User: An arginine juts from a helix of my target, a GAF domain-containing protein from Enterococcus. How does this 92-residue minibinder meet it?

Target: MADIKSWLKKEKKLWSCDFIGVAVNTAPFDEVKEIRWRYTQGPADLAHEKIKLRVGRGIAGLVWQTARPQSEKNLQAQPEKLAAYPISRTEKLDSVLAVPVLTPIARASVGPEVIGVLMIGYQKARDFSPEEVAQLTKAAAEVANLLAIKEGEG

Starting binder: SRVEELVALARRLGLSVLVENSNYDLYRERDGEPPAFVLLFPASVDPYDDDPDTLLAFIPYEDDEYYIKEGGKLRRATPAEIEAALREAARQ

This is the structural model for those sequences.
Amino acid sequence: MADIKSWLKKEKKLWSCDFIGVAVNTAPFDEVKEIRWRYTQGPADLAHEKIKLRVGRGIAGLVWQTARPQSEKNLQAQPEKLAAYPISRTEKLDSVLAVPVLTPIARASVGPEVIGVLMIGYQKARDFSPEEVAQLTKAAAEVANLLAIKEGEG
Amino acid sequence: SRVEELVALARRLGLSVLVENSNYDLYRERDGEPPAFVLLFPASVDPYDDDPDTLLAFIPYEDDEYYIKEGGKLRRATPAEIEAALREAARQ
């Protein structure tokens, strides 16, 4: 059974990205959500671990808020977005595609809930096709299962 | 350097400072390496919340660019304009 770190290592190779990560809520029960990049491949150190996002803040917070994919390009040339997206600063990302990780279908009782954000990032500009968005969204369903297994074991 | 002087001033005034190193990788310590990005916030703000709505100034140092938050938007600024804004923010 693959763990999320091994899974991300494989996916990073498949996407040829400079960064891949899963952001999750790390706040205690009944507290305001605190979204952090807990599972990553690509960073040379641990600077990304200091990033704390509220729902609606940063690329992960926006995906969490909207439950919709978000992409950005030319980030390094856009001061407003660089100021708003700390992961693009710490990882020198110029383009990103982020998608919601939704409650696994087997555990959704009322409707899907965002339980994480899966993002790939590149240090150069690129576009993301609808097929790539769909592919990363499918990959996020695998992440949902990996996160659910980890919570069940704990 | 002017960015280092502004960071030192912000800290002396009790404002909140977020500094990122010159290679974008980190907050890691490196001998003599200048910051890559500096974000300055009011004293009451946790800089690691990194809330752009509370931002006073943004300095993408590798580009020799200085920005001040004015009317909810970033505008190009001089280091002197940032210094004045920091002193004003410290009095509030």

Expert: That is target Arg89. Binder Glu20 and Asp50 form salt bridges with it, while Phe37, Leu39 and Phe58 pack against it from the binder's strands. Every structure and binding effect discussed here is computed, not measured. Each mutant is compared with the baseline, the best design so far.

User: What do the binder swaps Asp25Leu and Leu39Met do?

Expert: The mutant ranks lower, so the baseline stays. Loop residue Asp25 originally grazes target Asp45 and Ala47, and Leu39 rests against target Arg89. The mutant has no reliable pose, and neither swap can be blamed separately.

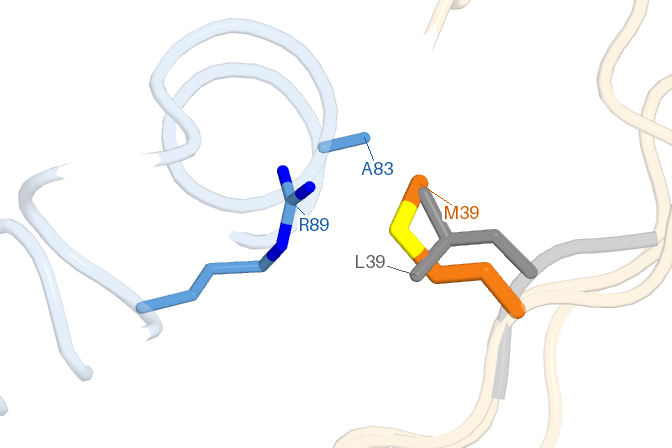
Leu39Met beside target Ala83 and Arg89, with the old side chain gray, the new one orange and target residues blue. Each close-up shows one of several predicted models, with close polar atoms joined by dashes; some don't hold up in repeat predictions, and the text doesn't count them.

User: And Leu26Ser, in a loop?

Expert: It ranks higher and becomes the baseline. Leucine only brushes target Asp45, Ala47 and Thr90, and serine makes no lasting contact, so the contacts don't explain the gain.

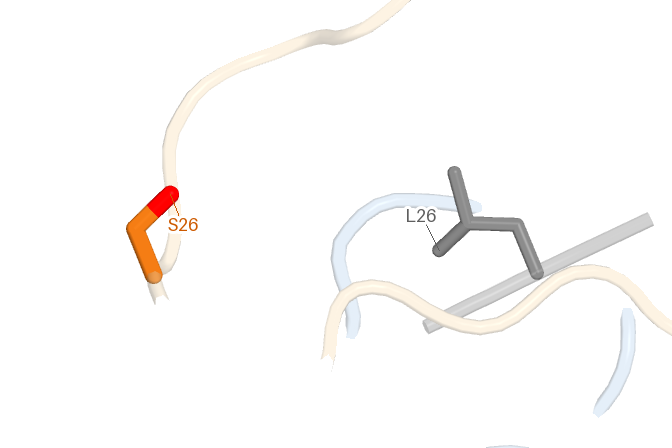
Leu26Ser, with the old binder laid onto the new pose and no target residue near enough to draw.

User: What about Tyr61Ala with Asp63Lys?

Expert: The pair is predicted to stabilize the complex greatly, and both swaps carry forward. Neither loop position holds the target beforehand. Ala61 still doesn't, but Lys63 hydrogen-bonds to the backbone of target Gln76, and binder Tyr24 gains packing against target Pro43, Ala44 and Lys92. Each swap's share is unknown.

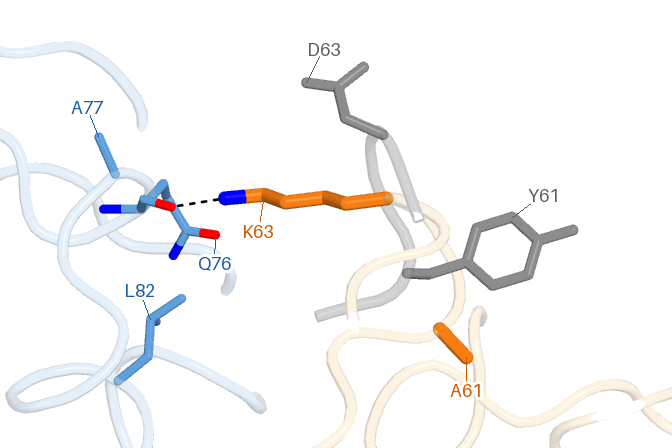
Tyr61Ala and Asp63Lys, with target Gln76, Ala77 and Leu82.

User: How does Pro52Asp fare?

Expert: It ranks about level, and the baseline keeps proline. This loop position trades packing against target Ala84 for a glancing contact with Arg57. Binder Asp46 and Asp49 lose their salt bridges to target Lys52, though Asp49 now packs against it.

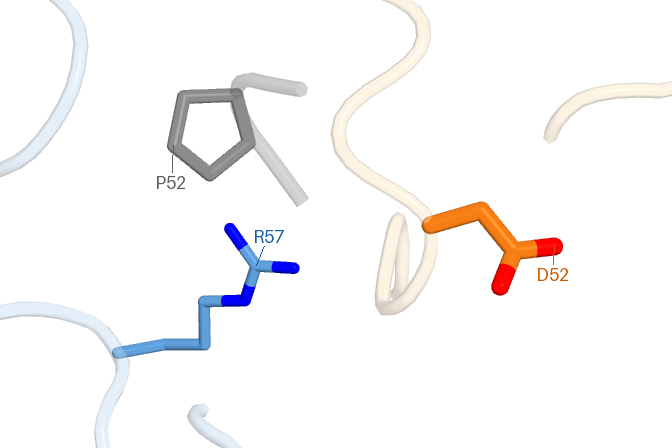
Pro52Asp near target Arg57, with the old binder laid onto the new pose.

User: And Leu74Phe, on the fifth strand?

Expert: That mutant ranks far lower. Leucine lies against target Pro79 and Glu80, with a backbone hydrogen bond to Glu80. Phenylalanine keeps only the Glu80 packing, and binder Tyr48 loses its backbone bond to target Lys52. The ring may be too bulky to sit against this helix.

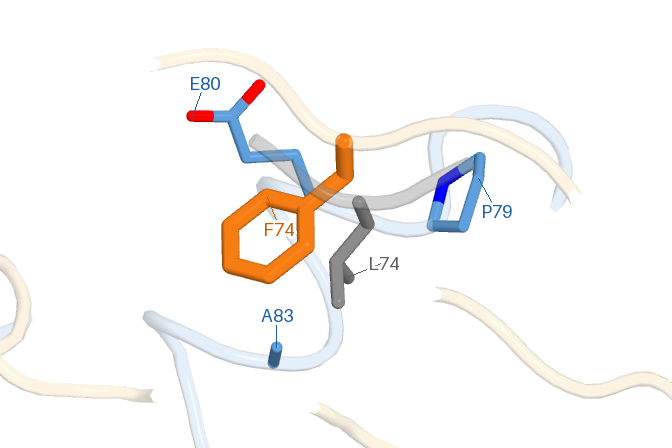
Leu74Phe beside target Pro79, Glu80 and Ala83.

User: What happens with Phe58Asp, on the third strand?

Expert: It is predicted to destabilize the complex severely. Phenylalanine covers target Pro79, Leu82, Ala83 and Arg89, whereas with aspartate no dependable pose emerges. A short, charged side chain probably cannot cover this largely nonpolar patch, even with an arginine nearby.

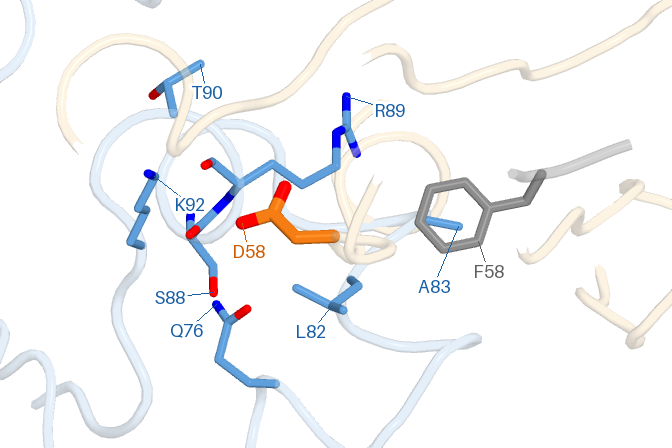
Phe58Asp laid onto the earlier pose, with target residues including Leu82, Ala83 and Arg89.

User: And Phe58Gln together with Leu55Gly?

Expert: This ranks far lower too, with no trustworthy pose. Loop residue Leu55 only skims target Ala83, so losing the Phe58 ring is the likelier cause, although glycine could also loosen the loop.

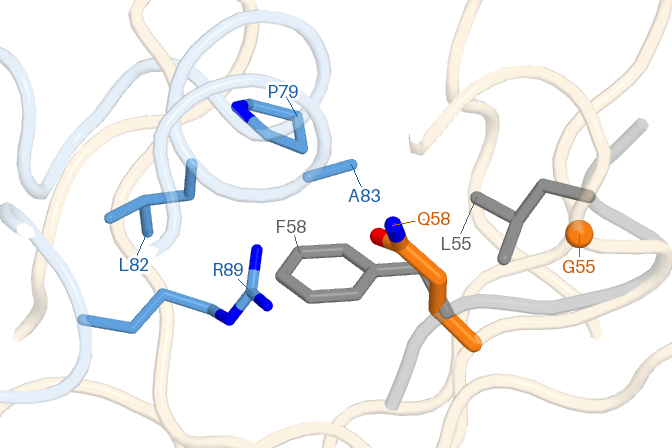
Phe58Gln and Leu55Gly laid onto the earlier pose, with target Pro79, Leu82, Ala83 and Arg89.

User: What about Tyr48Glu with Tyr67Gly?

Expert: A large destabilization is predicted. In its loop, Tyr48 packs against target Lys50 and pairs backbones with Lys52, which glutamate merely grazes. On the fourth strand, glycine gives up Tyr67's contact with target Pro79. Binder Tyr24 loses contacts too, and a salt bridge gained between binder Asp50 and target Arg89 apparently cannot compensate.

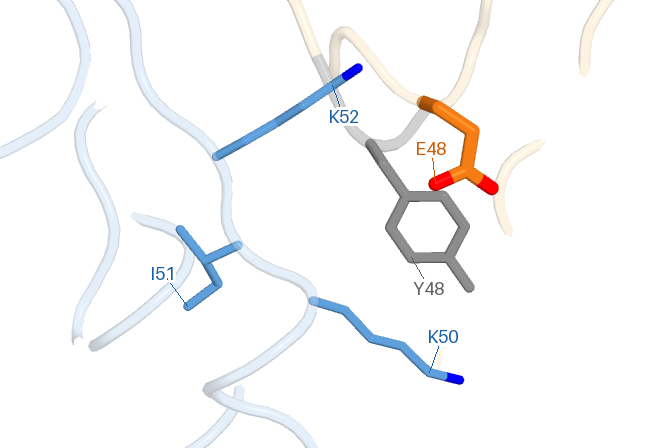
Tyr48Glu beside target Lys50, Ile51 and Lys52.

User: How does Phe37Gln do, on the second strand?

Expert: It ranks lower. Glutamine still lies against target Arg89 but loses Leu82, which suggests that the leucine needs a nonpolar partner. Binder Tyr24 and Asp50 also lose packing, despite new salt bridges elsewhere.

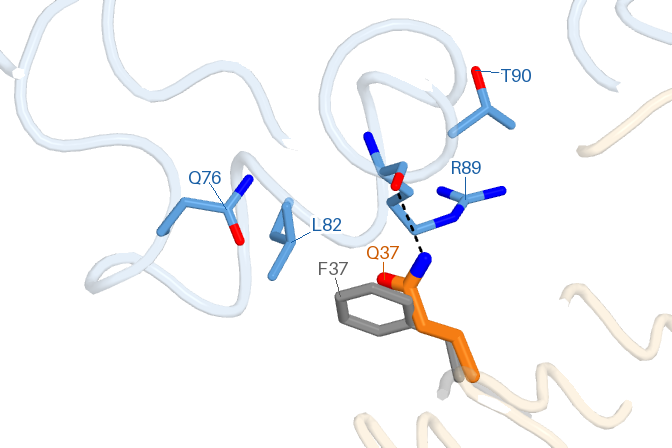
Phe37Gln with target Gln76, Leu82, Arg89 and Thr90.

User: And Ser26Leu, restoring the original residue?

Expert: The reversal ranks lower, so serine stays. In this comparison serine lightly touches target Asp45, Ala47 and Thr90, and leucine has no stable contact. Binder Tyr24 loses its hold on target Pro43, Lys92 and Gln123, so serine may act indirectly, through the loop's shape.

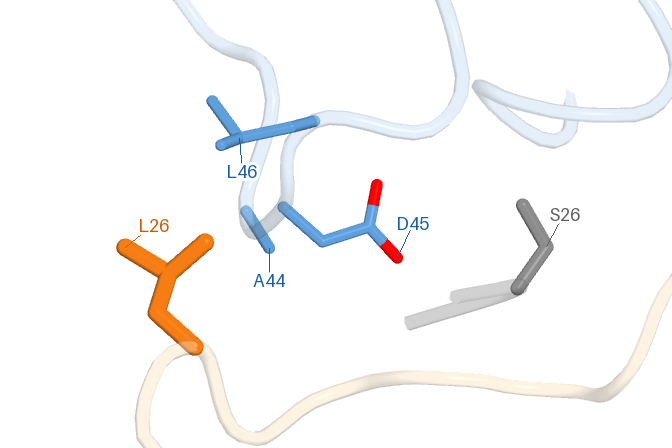
Ser26Leu near target Ala44, Asp45 and Leu46, with the old binder laid onto the new pose.

User: What does Asp50Tyr do?

Expert: It is predicted to stabilize the complex greatly and becomes the baseline. In this loop, aspartate packs against target Leu53 and Pro86. Tyrosine keeps both, adds Ile51, pairs backbones with Lys52, and hydrogen-bonds to Arg89 and the Ala83 backbone. Its ring and hydroxyl seem to link the target's loop and helix, outweighing the lost bonds from binder Asp49 to target Lys52 and from binder Lys63 to target Gln76. Binder Glu62 also gains a salt bridge with target Lys92.

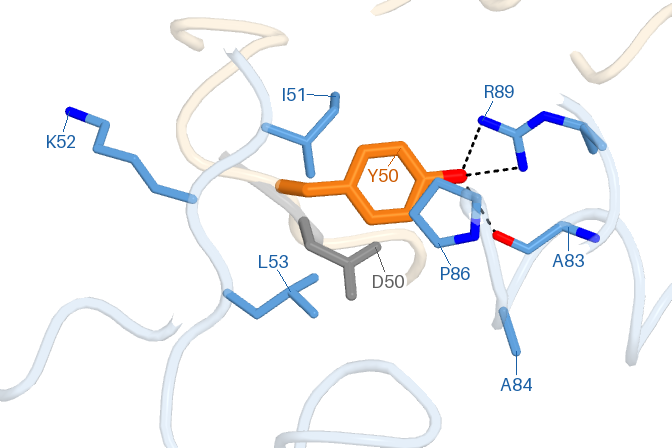
Asp50Tyr among target Ile51, Lys52, Leu53, Ala83, Pro86 and Arg89.

User: And Asp25Asn with Tyr50Glu?

Expert: The mutant ranks far lower. Binder position 25 grazes target Asp45 either way. Glutamate keeps target Pro86 and forms a salt bridge with Arg89, but loses Ile51, Lys52, Leu53 and Ala83. That loss is the likelier cause, though the swaps aren't separated.

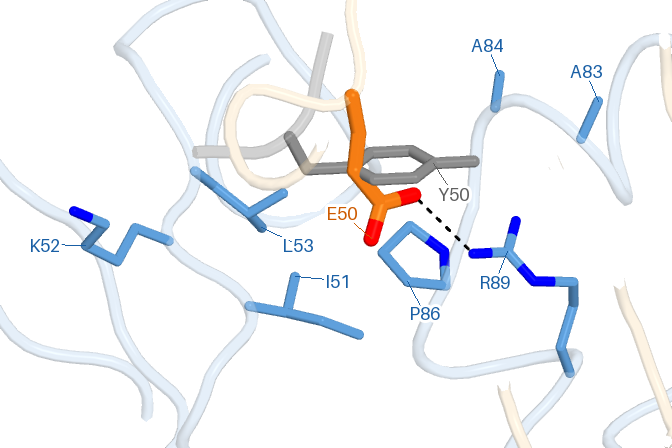
Tyr50Glu with target Ile51, Leu53, Pro86 and Arg89.

User: What about Tyr24Asp with Phe37Asp?

Expert: Together they are predicted to destabilize the complex sharply. Loop residue Tyr24 packs against target Pro43, Ala44 and Lys92 and hydrogen-bonds with Gln123 and the Asp45 backbone; aspartate holds none of these. Binder Asp37 keeps target Arg89 but loses Leu82, and the pose shifts. Both lost rings may contribute.

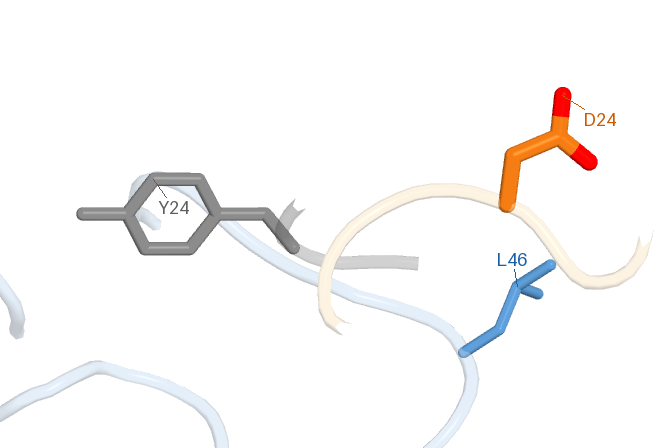
Tyr24Asp near target Leu46, with the old binder laid onto the new pose.

User: How does Tyr50Ala fare?

Expert: It ranks lower. Alanine makes only a backbone hydrogen bond to target Arg57, replacing all of tyrosine's contacts. A methyl group is presumably too small to reach from target Leu53 to Arg89.

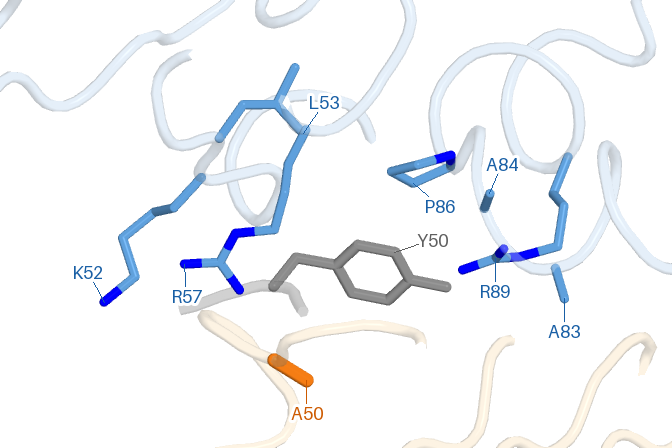
Tyr50Ala with target Leu53, Arg57, Pro86 and Arg89.

User: And Tyr27Ile with Tyr48Trp?

Expert: These loop swaps are predicted to destabilize the complex. Tyr27 lies against target Leu46, Ala47 and Lys50, while isoleucine finds no steady partner. Tryptophan keeps Tyr48's packing against target Lys50 but not its backbone bond to Lys52, and binder Tyr24 loses contacts. Either swap could be responsible.

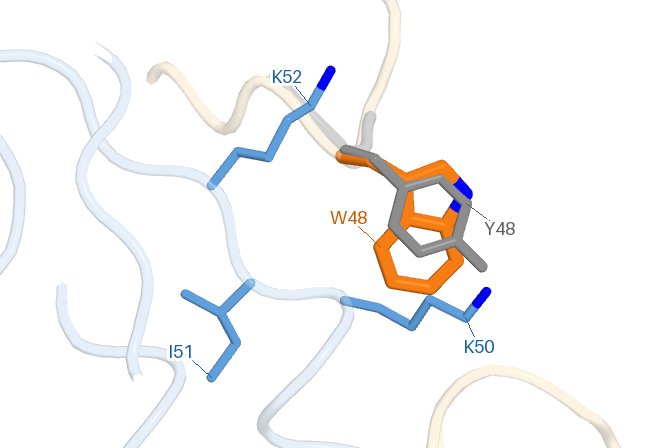
Tyr48Trp beside target Lys50, Ile51 and Lys52.

User: What does Tyr50Gln do?

Expert: The mutant ranks lower. Glutamine retains contact with target Pro86 and a hydrogen bond to Arg89, but loses Ile51, Lys52, Leu53 and Ala83. As with glutamate, reaching the arginine seems insufficient without the ring.

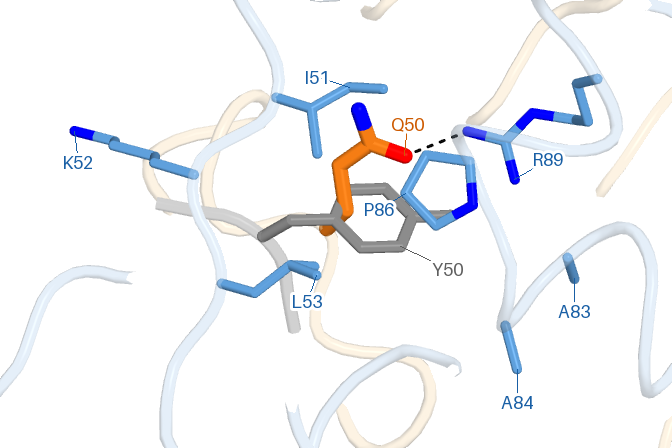
Tyr50Gln among target Ile51, Leu53, Ala83, Pro86 and Arg89.

User: Which design ranks highest overall?

Expert: The one carrying Leu26Ser, Asp50Tyr, Tyr61Ala and Asp63Lys, which ranks far higher than the start and has a confidently predicted interface.

Its sequence: SRVEELVALARRLGLSVLVENSNYDSYRERDGEPPAFVLLFPASVDPYDYDPDTLLAFIPAEKDEYYIKEGGKLRRATPAEIEAALREAARQ

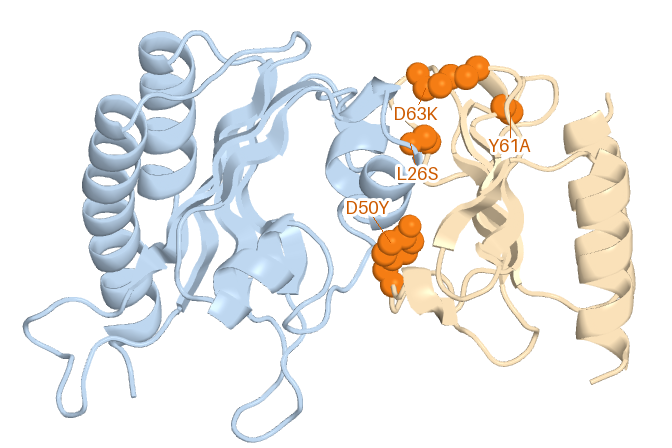
The whole final complex, target pale blue and binder pale orange, with side chains that differ from the start as orange spheres.

User: So what does this target want from a binder?

Expert: The predictions favor nonpolar packing along the target's helical surface: binder Phe37 and Phe58 against target Leu82 and Arg89, and leucine at binder position 74 against target Pro79 and Glu80. At binder position 50 they favor tyrosine, which combines broad packing with hydrogen bonds. Binder Tyr24, Tyr27, Tyr48 and Tyr67 also appear worth keeping, although each is changed only alongside another swap. Serine is preferred to leucine at 26, and Ala61 and Lys63 are favored as a pair.

Acidic binder residues complement target Arg54, Arg57, Arg89 and Lys92, but the predictions argue against trading an interface ring for more charge. They also disfavor glutamine at binder position 37 or 50, alanine at 50 and the bulkier phenylalanine at 74.